# Fitting a minibinder to a Flavobacteriales transcriptional regulator

The site on this transcriptional regulator from Flavobacteriales poses a problem of mixed chemistry. Its helices display leucine, valine and phenylalanine close to lysine, glutamate and glutamine. A binder has to cover the oily groups without stripping water from their polar neighbours and leaving them unpaired. All structures and binding outcomes here are computed, not measured.

Target: MGFGERLKELRETKGISKTDLANKISLHYSQIGRYERNEANPSADMLKKLANELDVTTDYLMNGTTNDLADELINDKTLINQFKKIAQLSDENKKVVVSLIDAFIFKQETKQRLSI

Starting minibinder, 84 residues: SRAAQRRRGLRAIRELARETGLSPAEIVSGFIEFALRFLENPGRSLEEILAEMRRTKFGRFAELYEELRENYDFLREAYARLRQ

Each variant is made from the parent, the best design so far. Replacements are always in the binder, and target residues are identified as such.

## The hydrophobic centre and its edges

Q: What follows from Phe31 to Ile, Lys57 to Pro, Glu67 to Thr and Asn71 to Ala?

A: The variant ranks about level, so the parent stays. Ile31 in helix 2 keeps target Phe104 and adds Leu100, perhaps offsetting the lost hydrogen bond to target Thr78 and salt bridge to target Lys111.

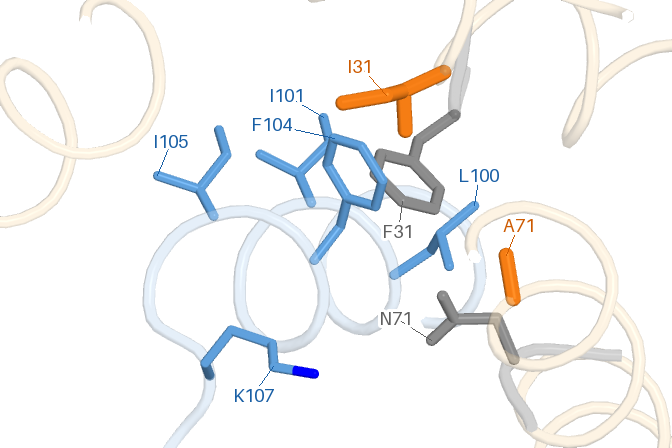
Phe31 to Ile and Asn71 to Ala, old side chains gray and new orange, with target residues including Leu100 and Phe104 in blue. Only one of the repeated predictions is pictured each time, with dashes for its possible hydrogen bonds; the text goes by what most predictions agree on, which may be fewer bonds.

Q: What about Leu36 to Asp, Leu39 to Glu, Glu70 to Trp and Tyr79 to Trp?

A: This ranks far worse, with no reliable placement on the target. The parent's helix 2 leucines cover target Gln82, Lys85, Asn93 and Val96. Burying carboxylates there is plausibly costly, though the bulky tryptophans may contribute.

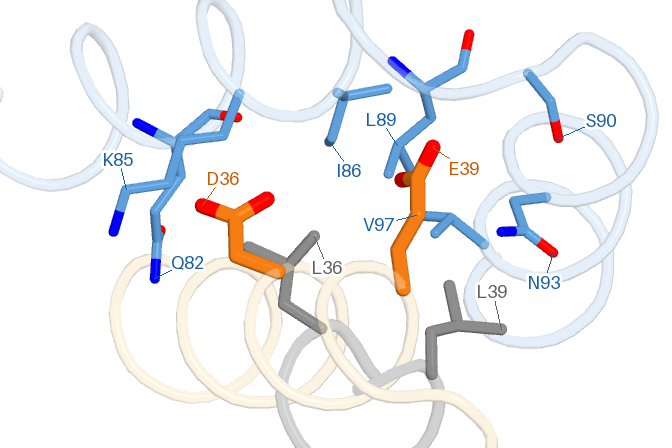
Leu39 to Glu and Leu36 to Asp, overlaid on the parent's pose, near target Gln82, Lys85 and Asn93.

Q: How do Glu67 to Leu, Asn71 to Gln and Leu82 to Ala fare in helix 5?

A: They give a better predicted binder, which becomes the parent. Gln71 still meets target Leu100, but Leu67 gives up a salt bridge and Ala82 only grazes target Glu92 and Val96. These contacts do not explain the gain.

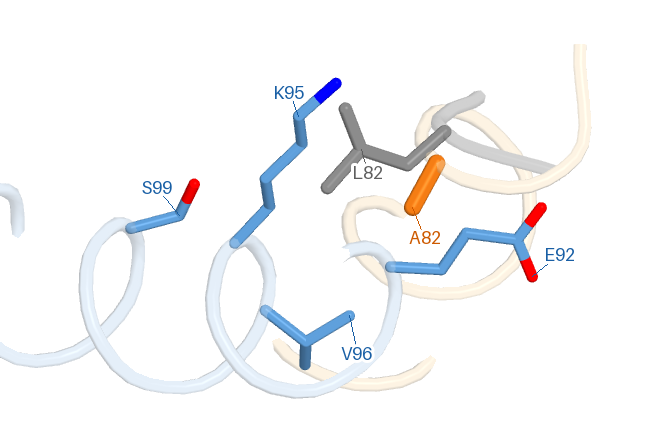
Leu82 to Ala beside target Glu92, Lys95 and Val96.

Q: What happens with Gln5 to Glu, Phe58 to Gln and Phe74 to His?

A: The result ranks far worse. Gln58 leaves target Thr78, and His74 loses the phenyl ring's contact with target Ser99, Leu100 and Ala103. Uncovering that largely nonpolar patch may be the main cost.

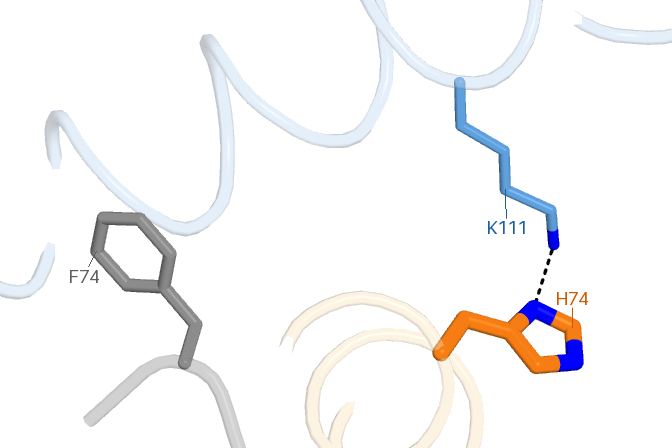
Phe74 to His, with the parent overlaid on the new pose and target Lys111 drawn.

Q: Where do Glu70 to Tyr and Ala82 to His leave the design?

A: It is a poorer predicted binder. Tyr70 lies against target Ala103 and Lys107, and His82 against target Lys95 and Val96. The added packing may not repay the salt bridges lost by binder Glu70 and Arg83, although binder Glu19 gains one.

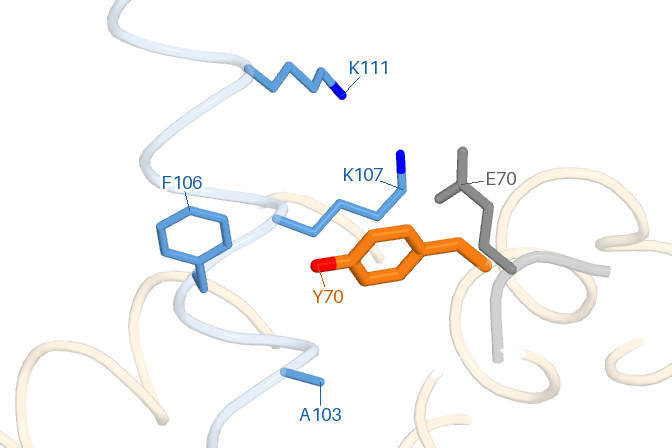
Glu70 to Tyr near target Ala103, Lys107 and Lys111.

## Along helices 1, 2 and 5

Q: What comes of Gln5 to Lys, Gly9 to Ala, Arg14 to Leu and Leu67 to Thr?

A: The variant ranks worse. In helix 1, Lys5 pairs with target Asp102, Ala9 meets target Ile105 and Leu14 retains target Leu69. Binder Ile13 loses target Phe104, but the contacts offer no clear cause.

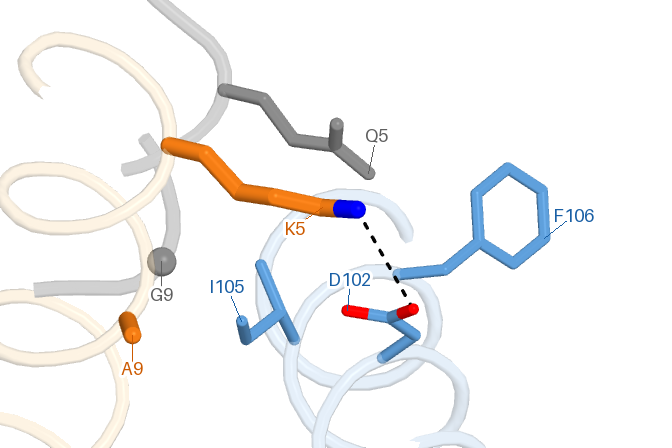
Gln5 to Lys and Gly9 to Ala beside target Asp102, Ile105 and Phe106.

Q: And Arg8 to Glu, Ala35 to Met, Leu39 to Phe and Arg60 to Val?

A: Predicted binding is far poorer, and the pose is uncertain. Arg8 pairs with target Glu109 in the parent, so reversing its charge may bring repulsion. The larger Met35 and Phe39 could also crowd target Leu100 and Val96.

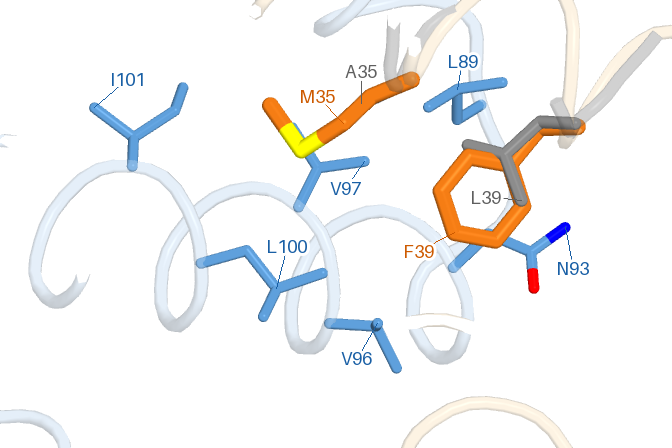
Leu39 to Phe and Ala35 to Met near target Asn93, Val96 and Leu100.

Q: What do Phe74 to Lys and Ala78 to Pro do?

A: Together they rank far worse. The binder shifts, and neither position holds the target surface around Val96 to Ala103. Lysine brings charge to a mostly nonpolar patch, while proline, lacking a backbone amide hydrogen, may distort helix 5.

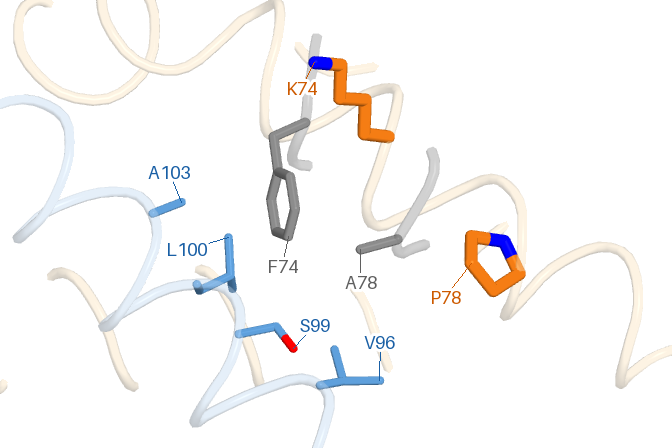
Phe74 to Lys and Ala78 to Pro with target Val96, Leu100 and Ala103.

Q: How about Leu39 to Ser, Phe74 to Asn and Ala82 to Tyr?

A: This is a far poorer predicted binder, without a dependable pose. Small polar groups replace the side chains covering target Val96 and Leu100, probably sacrificing too much hydrophobic burial at once.

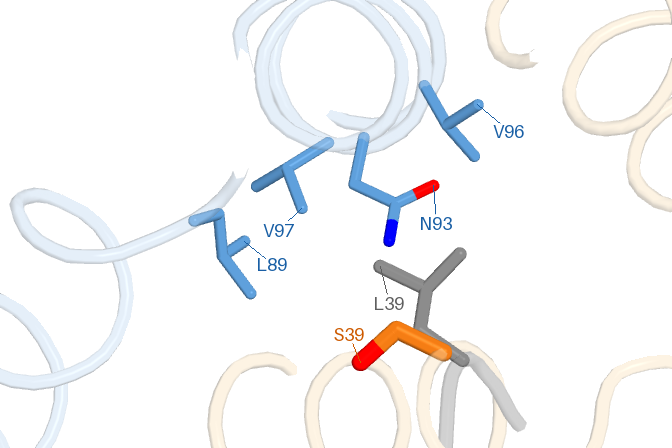
Leu39 to Ser, overlaid on the parent's pose, beside target Asn93 and Val96.

## Around target Phe104 and Leu69

Q: What is the effect of Leu16 to Ala and Phe31 to Leu?

A: The pair ranks better and is carried forward. Both positions keep target Phe104, while Ala16 adds target Gln108 and Leu31 adds target Ile101. Binder Ile27 now reaches that phenylalanine too, suggesting that smaller side chains let helices 1 and 2 settle around it.

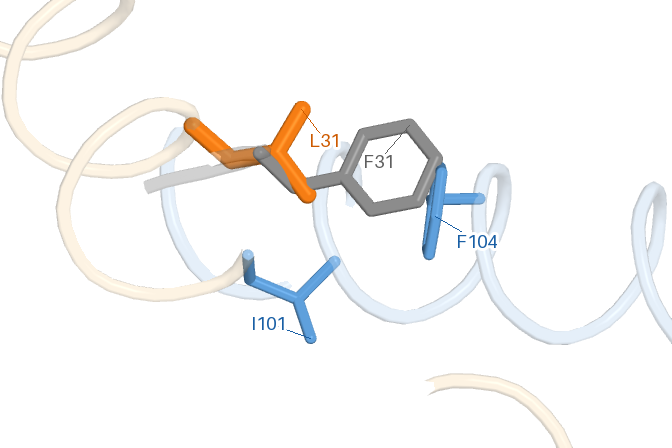
Phe31 to Leu beside target Ile101 and Phe104.

Q: What of Ala16 to Gly, Leu31 to Gln, Glu33 to Trp and Leu36 to Ile?

A: The variant ranks far worse and cannot be placed reliably. Glycine may loosen helix 1, Gln31 puts an amide at a hydrophobic contact, and Trp33 removes the carboxylate that hydrogen-bonds to target Gln82. Any of these could matter.

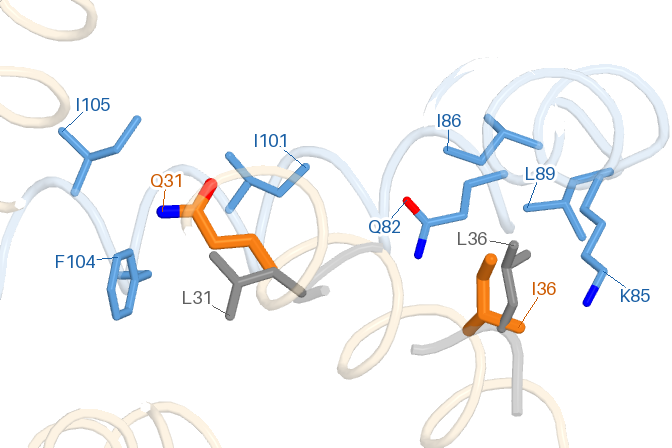
Leu36 to Ile and Leu31 to Gln with target Gln82, Lys85, Ile101 and Phe104.

Q: How do Pro24 to Glu, Ile27 to Phe and Arg83 to Tyr compare with the parent?

A: They rank far worse. Glu24 keeps target Leu69 but sits near target Glu72, where like charges may repel. Phe27 retains target Phe104, yet helix 1 loses contacts with target Ile105 and Gln108. Hydrogen bonds from Tyr83 to target Ser90 and Asn93 apparently cannot compensate.

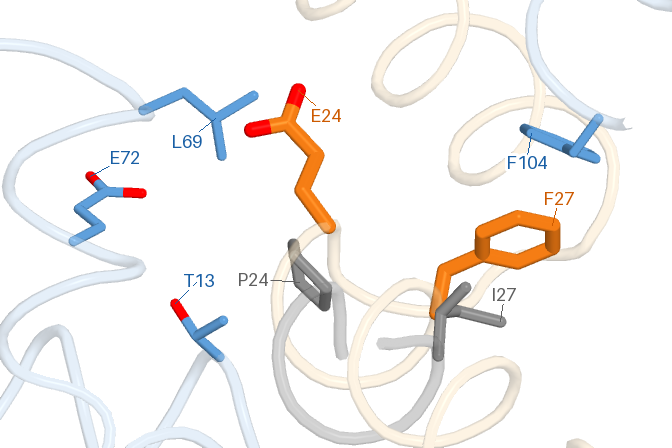
Pro24 to Glu and Ile27 to Phe near target Leu69, Glu72 and Phe104.

## Helix 5 and the rim of the site

Q: What results from Ala25 to Ile, Glu70 to Asp, Phe74 to Thr and Ala82 to Tyr?

A: A better predicted binder emerges and becomes the parent. Ile25 keeps target Asp76, Asp70 preserves the salt bridge to target Lys107, and Tyr82 spans target Glu92 and Lys95. Thr74 holds only target Ala103, so a ring seems dispensable there. No single replacement can take the credit.

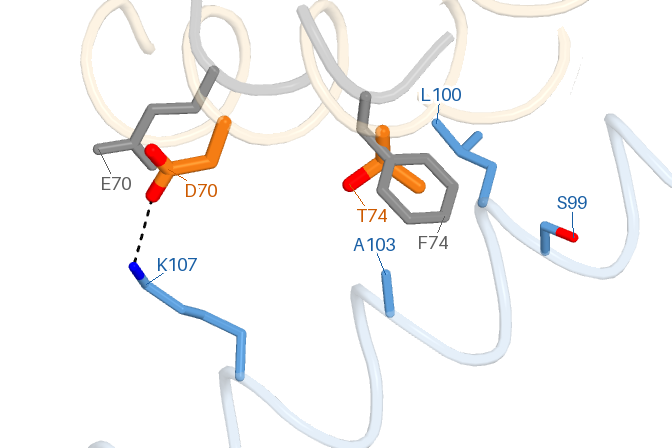
Phe74 to Thr and Glu70 to Asp beside target Ala103 and Lys107.

Q: Where do Phe58 to Gln, Tyr65 to Lys and Tyr82 to Ala lead?

A: The ranking hardly moves, and the parent stays. Gln58 in the loop releases target Thr78, Ala82 loses target Lys95, and position 65 makes no lasting contact either way. New contacts with target Gln108 may balance the losses.

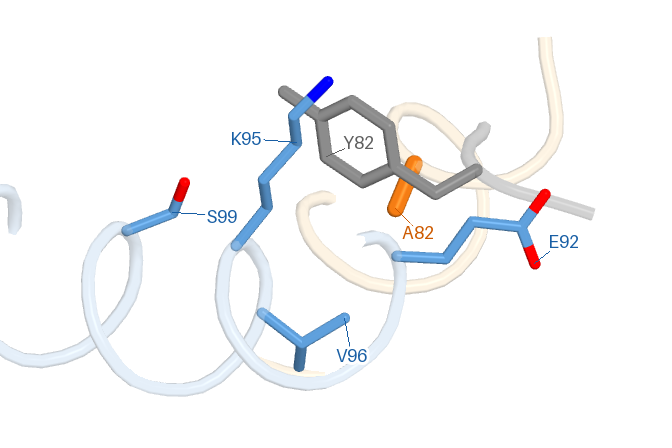
Tyr82 to Ala near target Glu92, Lys95 and Val96.

Q: And just Phe58 to Gln with Tyr82 to Ala?

A: This also ranks about level and is not kept. Gln58 again leaves target Thr78, while Ala82 touches target Glu92. The comparison suggests that Lys65 matters little, and that neither ring is essential in this parent.

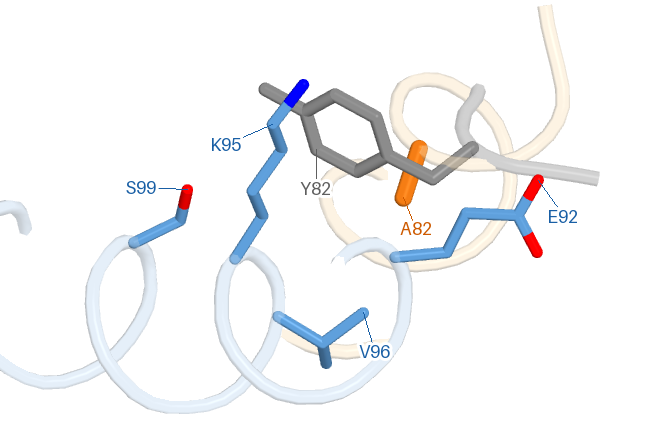
Tyr82 to Ala with target Glu92, Lys95, Val96 and Ser99.

Q: What follows from Ala12 to Glu, Lys57 to Met and Thr74 to Val?

A: The variant ranks worse. Val74 adds target Leu100, but the loop lets go of target Thr78, including the hydrogen bond from Lys57. Glu12 trades target Phe104 for Glu109, a potentially repulsive neighbour.

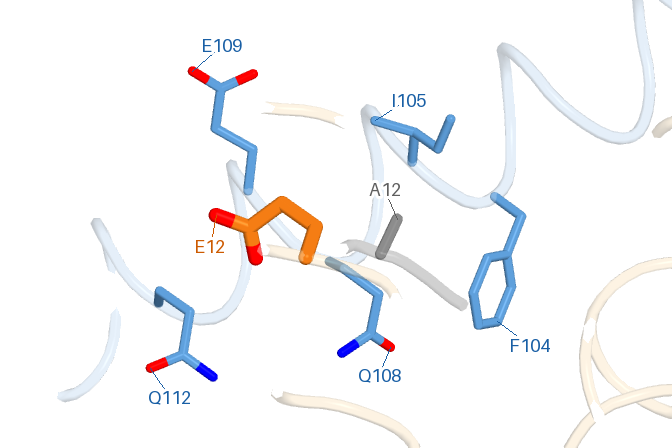
Ala12 to Glu near target Phe104, Gln108 and Glu109.

Q: How do Ala12 to Val, Pro24 to Ser, Ser29 to Asp and Tyr82 to His fare?

A: They make a far poorer predicted binder. Ser24 and Asp29 keep their partners, and His82 trades target Glu92 for Val96. The pose shifts, Val12 retains only target Phe104, and binder Arg8 loses its salt bridge. Branched valine may displace helix 1, though its effect is not isolated.

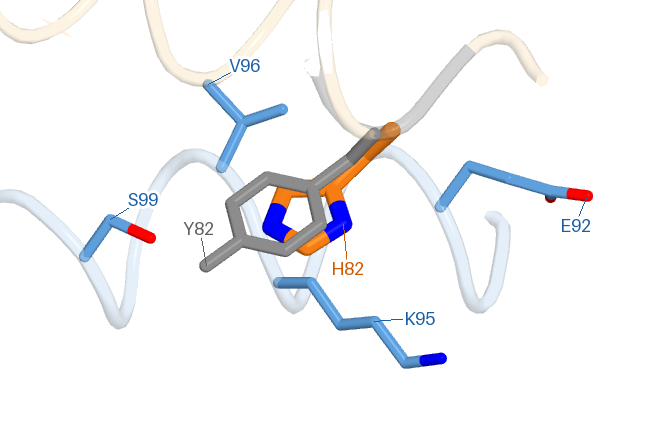
Tyr82 to His, with the parent overlaid on the new pose, near target Glu92, Lys95 and Val96.

## The whole interface

The best design carries Leu16 to Ala, Ala25 to Ile, Phe31 to Leu, Glu67 to Leu, Glu70 to Asp, Asn71 to Gln, Phe74 to Thr and, by way of alanine, Leu82 to Tyr. It ranks far better than the start, with a confidently predicted interface.

Final sequence: SRAAQRRRGLRAIREAARETGLSPIEIVSGLIEFALRFLENPGRSLEEILAEMRRTKFGRFAELYELLRDQYDTLREAYARYRQ

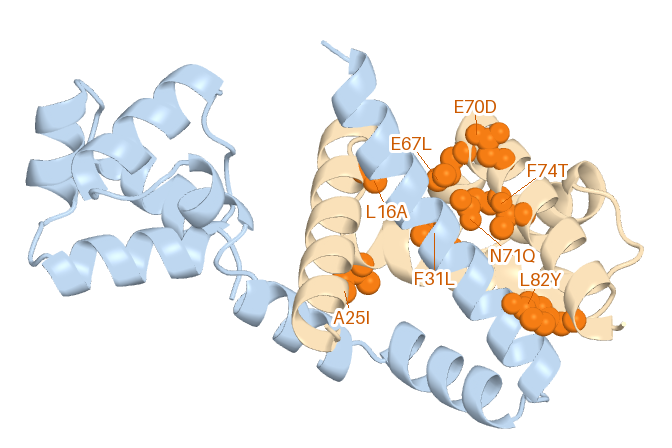
The final complex, target pale blue and binder pale orange, with side chains that differ from the start as orange spheres.

The predictions favor closely fitted, mostly nonpolar cover for target Leu100 and Phe104: small Ala12 and Ala16, aliphatic Ile27, Leu31 and Leu75, and Gln71 alongside. Binder Val28, Ile32, Leu36 and Leu39 extend that surface across target Leu73, Phe83, Lys85 and Val96. Threonine serves at binder position 74, while positions 58 and 82 tolerate smaller side chains.

At the rim, they favor complementary partners: binder Arg8 for target Glu109, binder Glu19 and Asp70 for target Lys111 and Lys107, and binder Glu33 and Lys57 for target Gln82 and Thr78.

Because replacements come in groups, the warnings remain inferences. The predictions disfavor acids facing target glutamates, polar groups at binder positions 31, 36 and 39, extra bulk at position 12, histidine, lysine or asparagine at 74, and new glycine or proline within the contacting helices.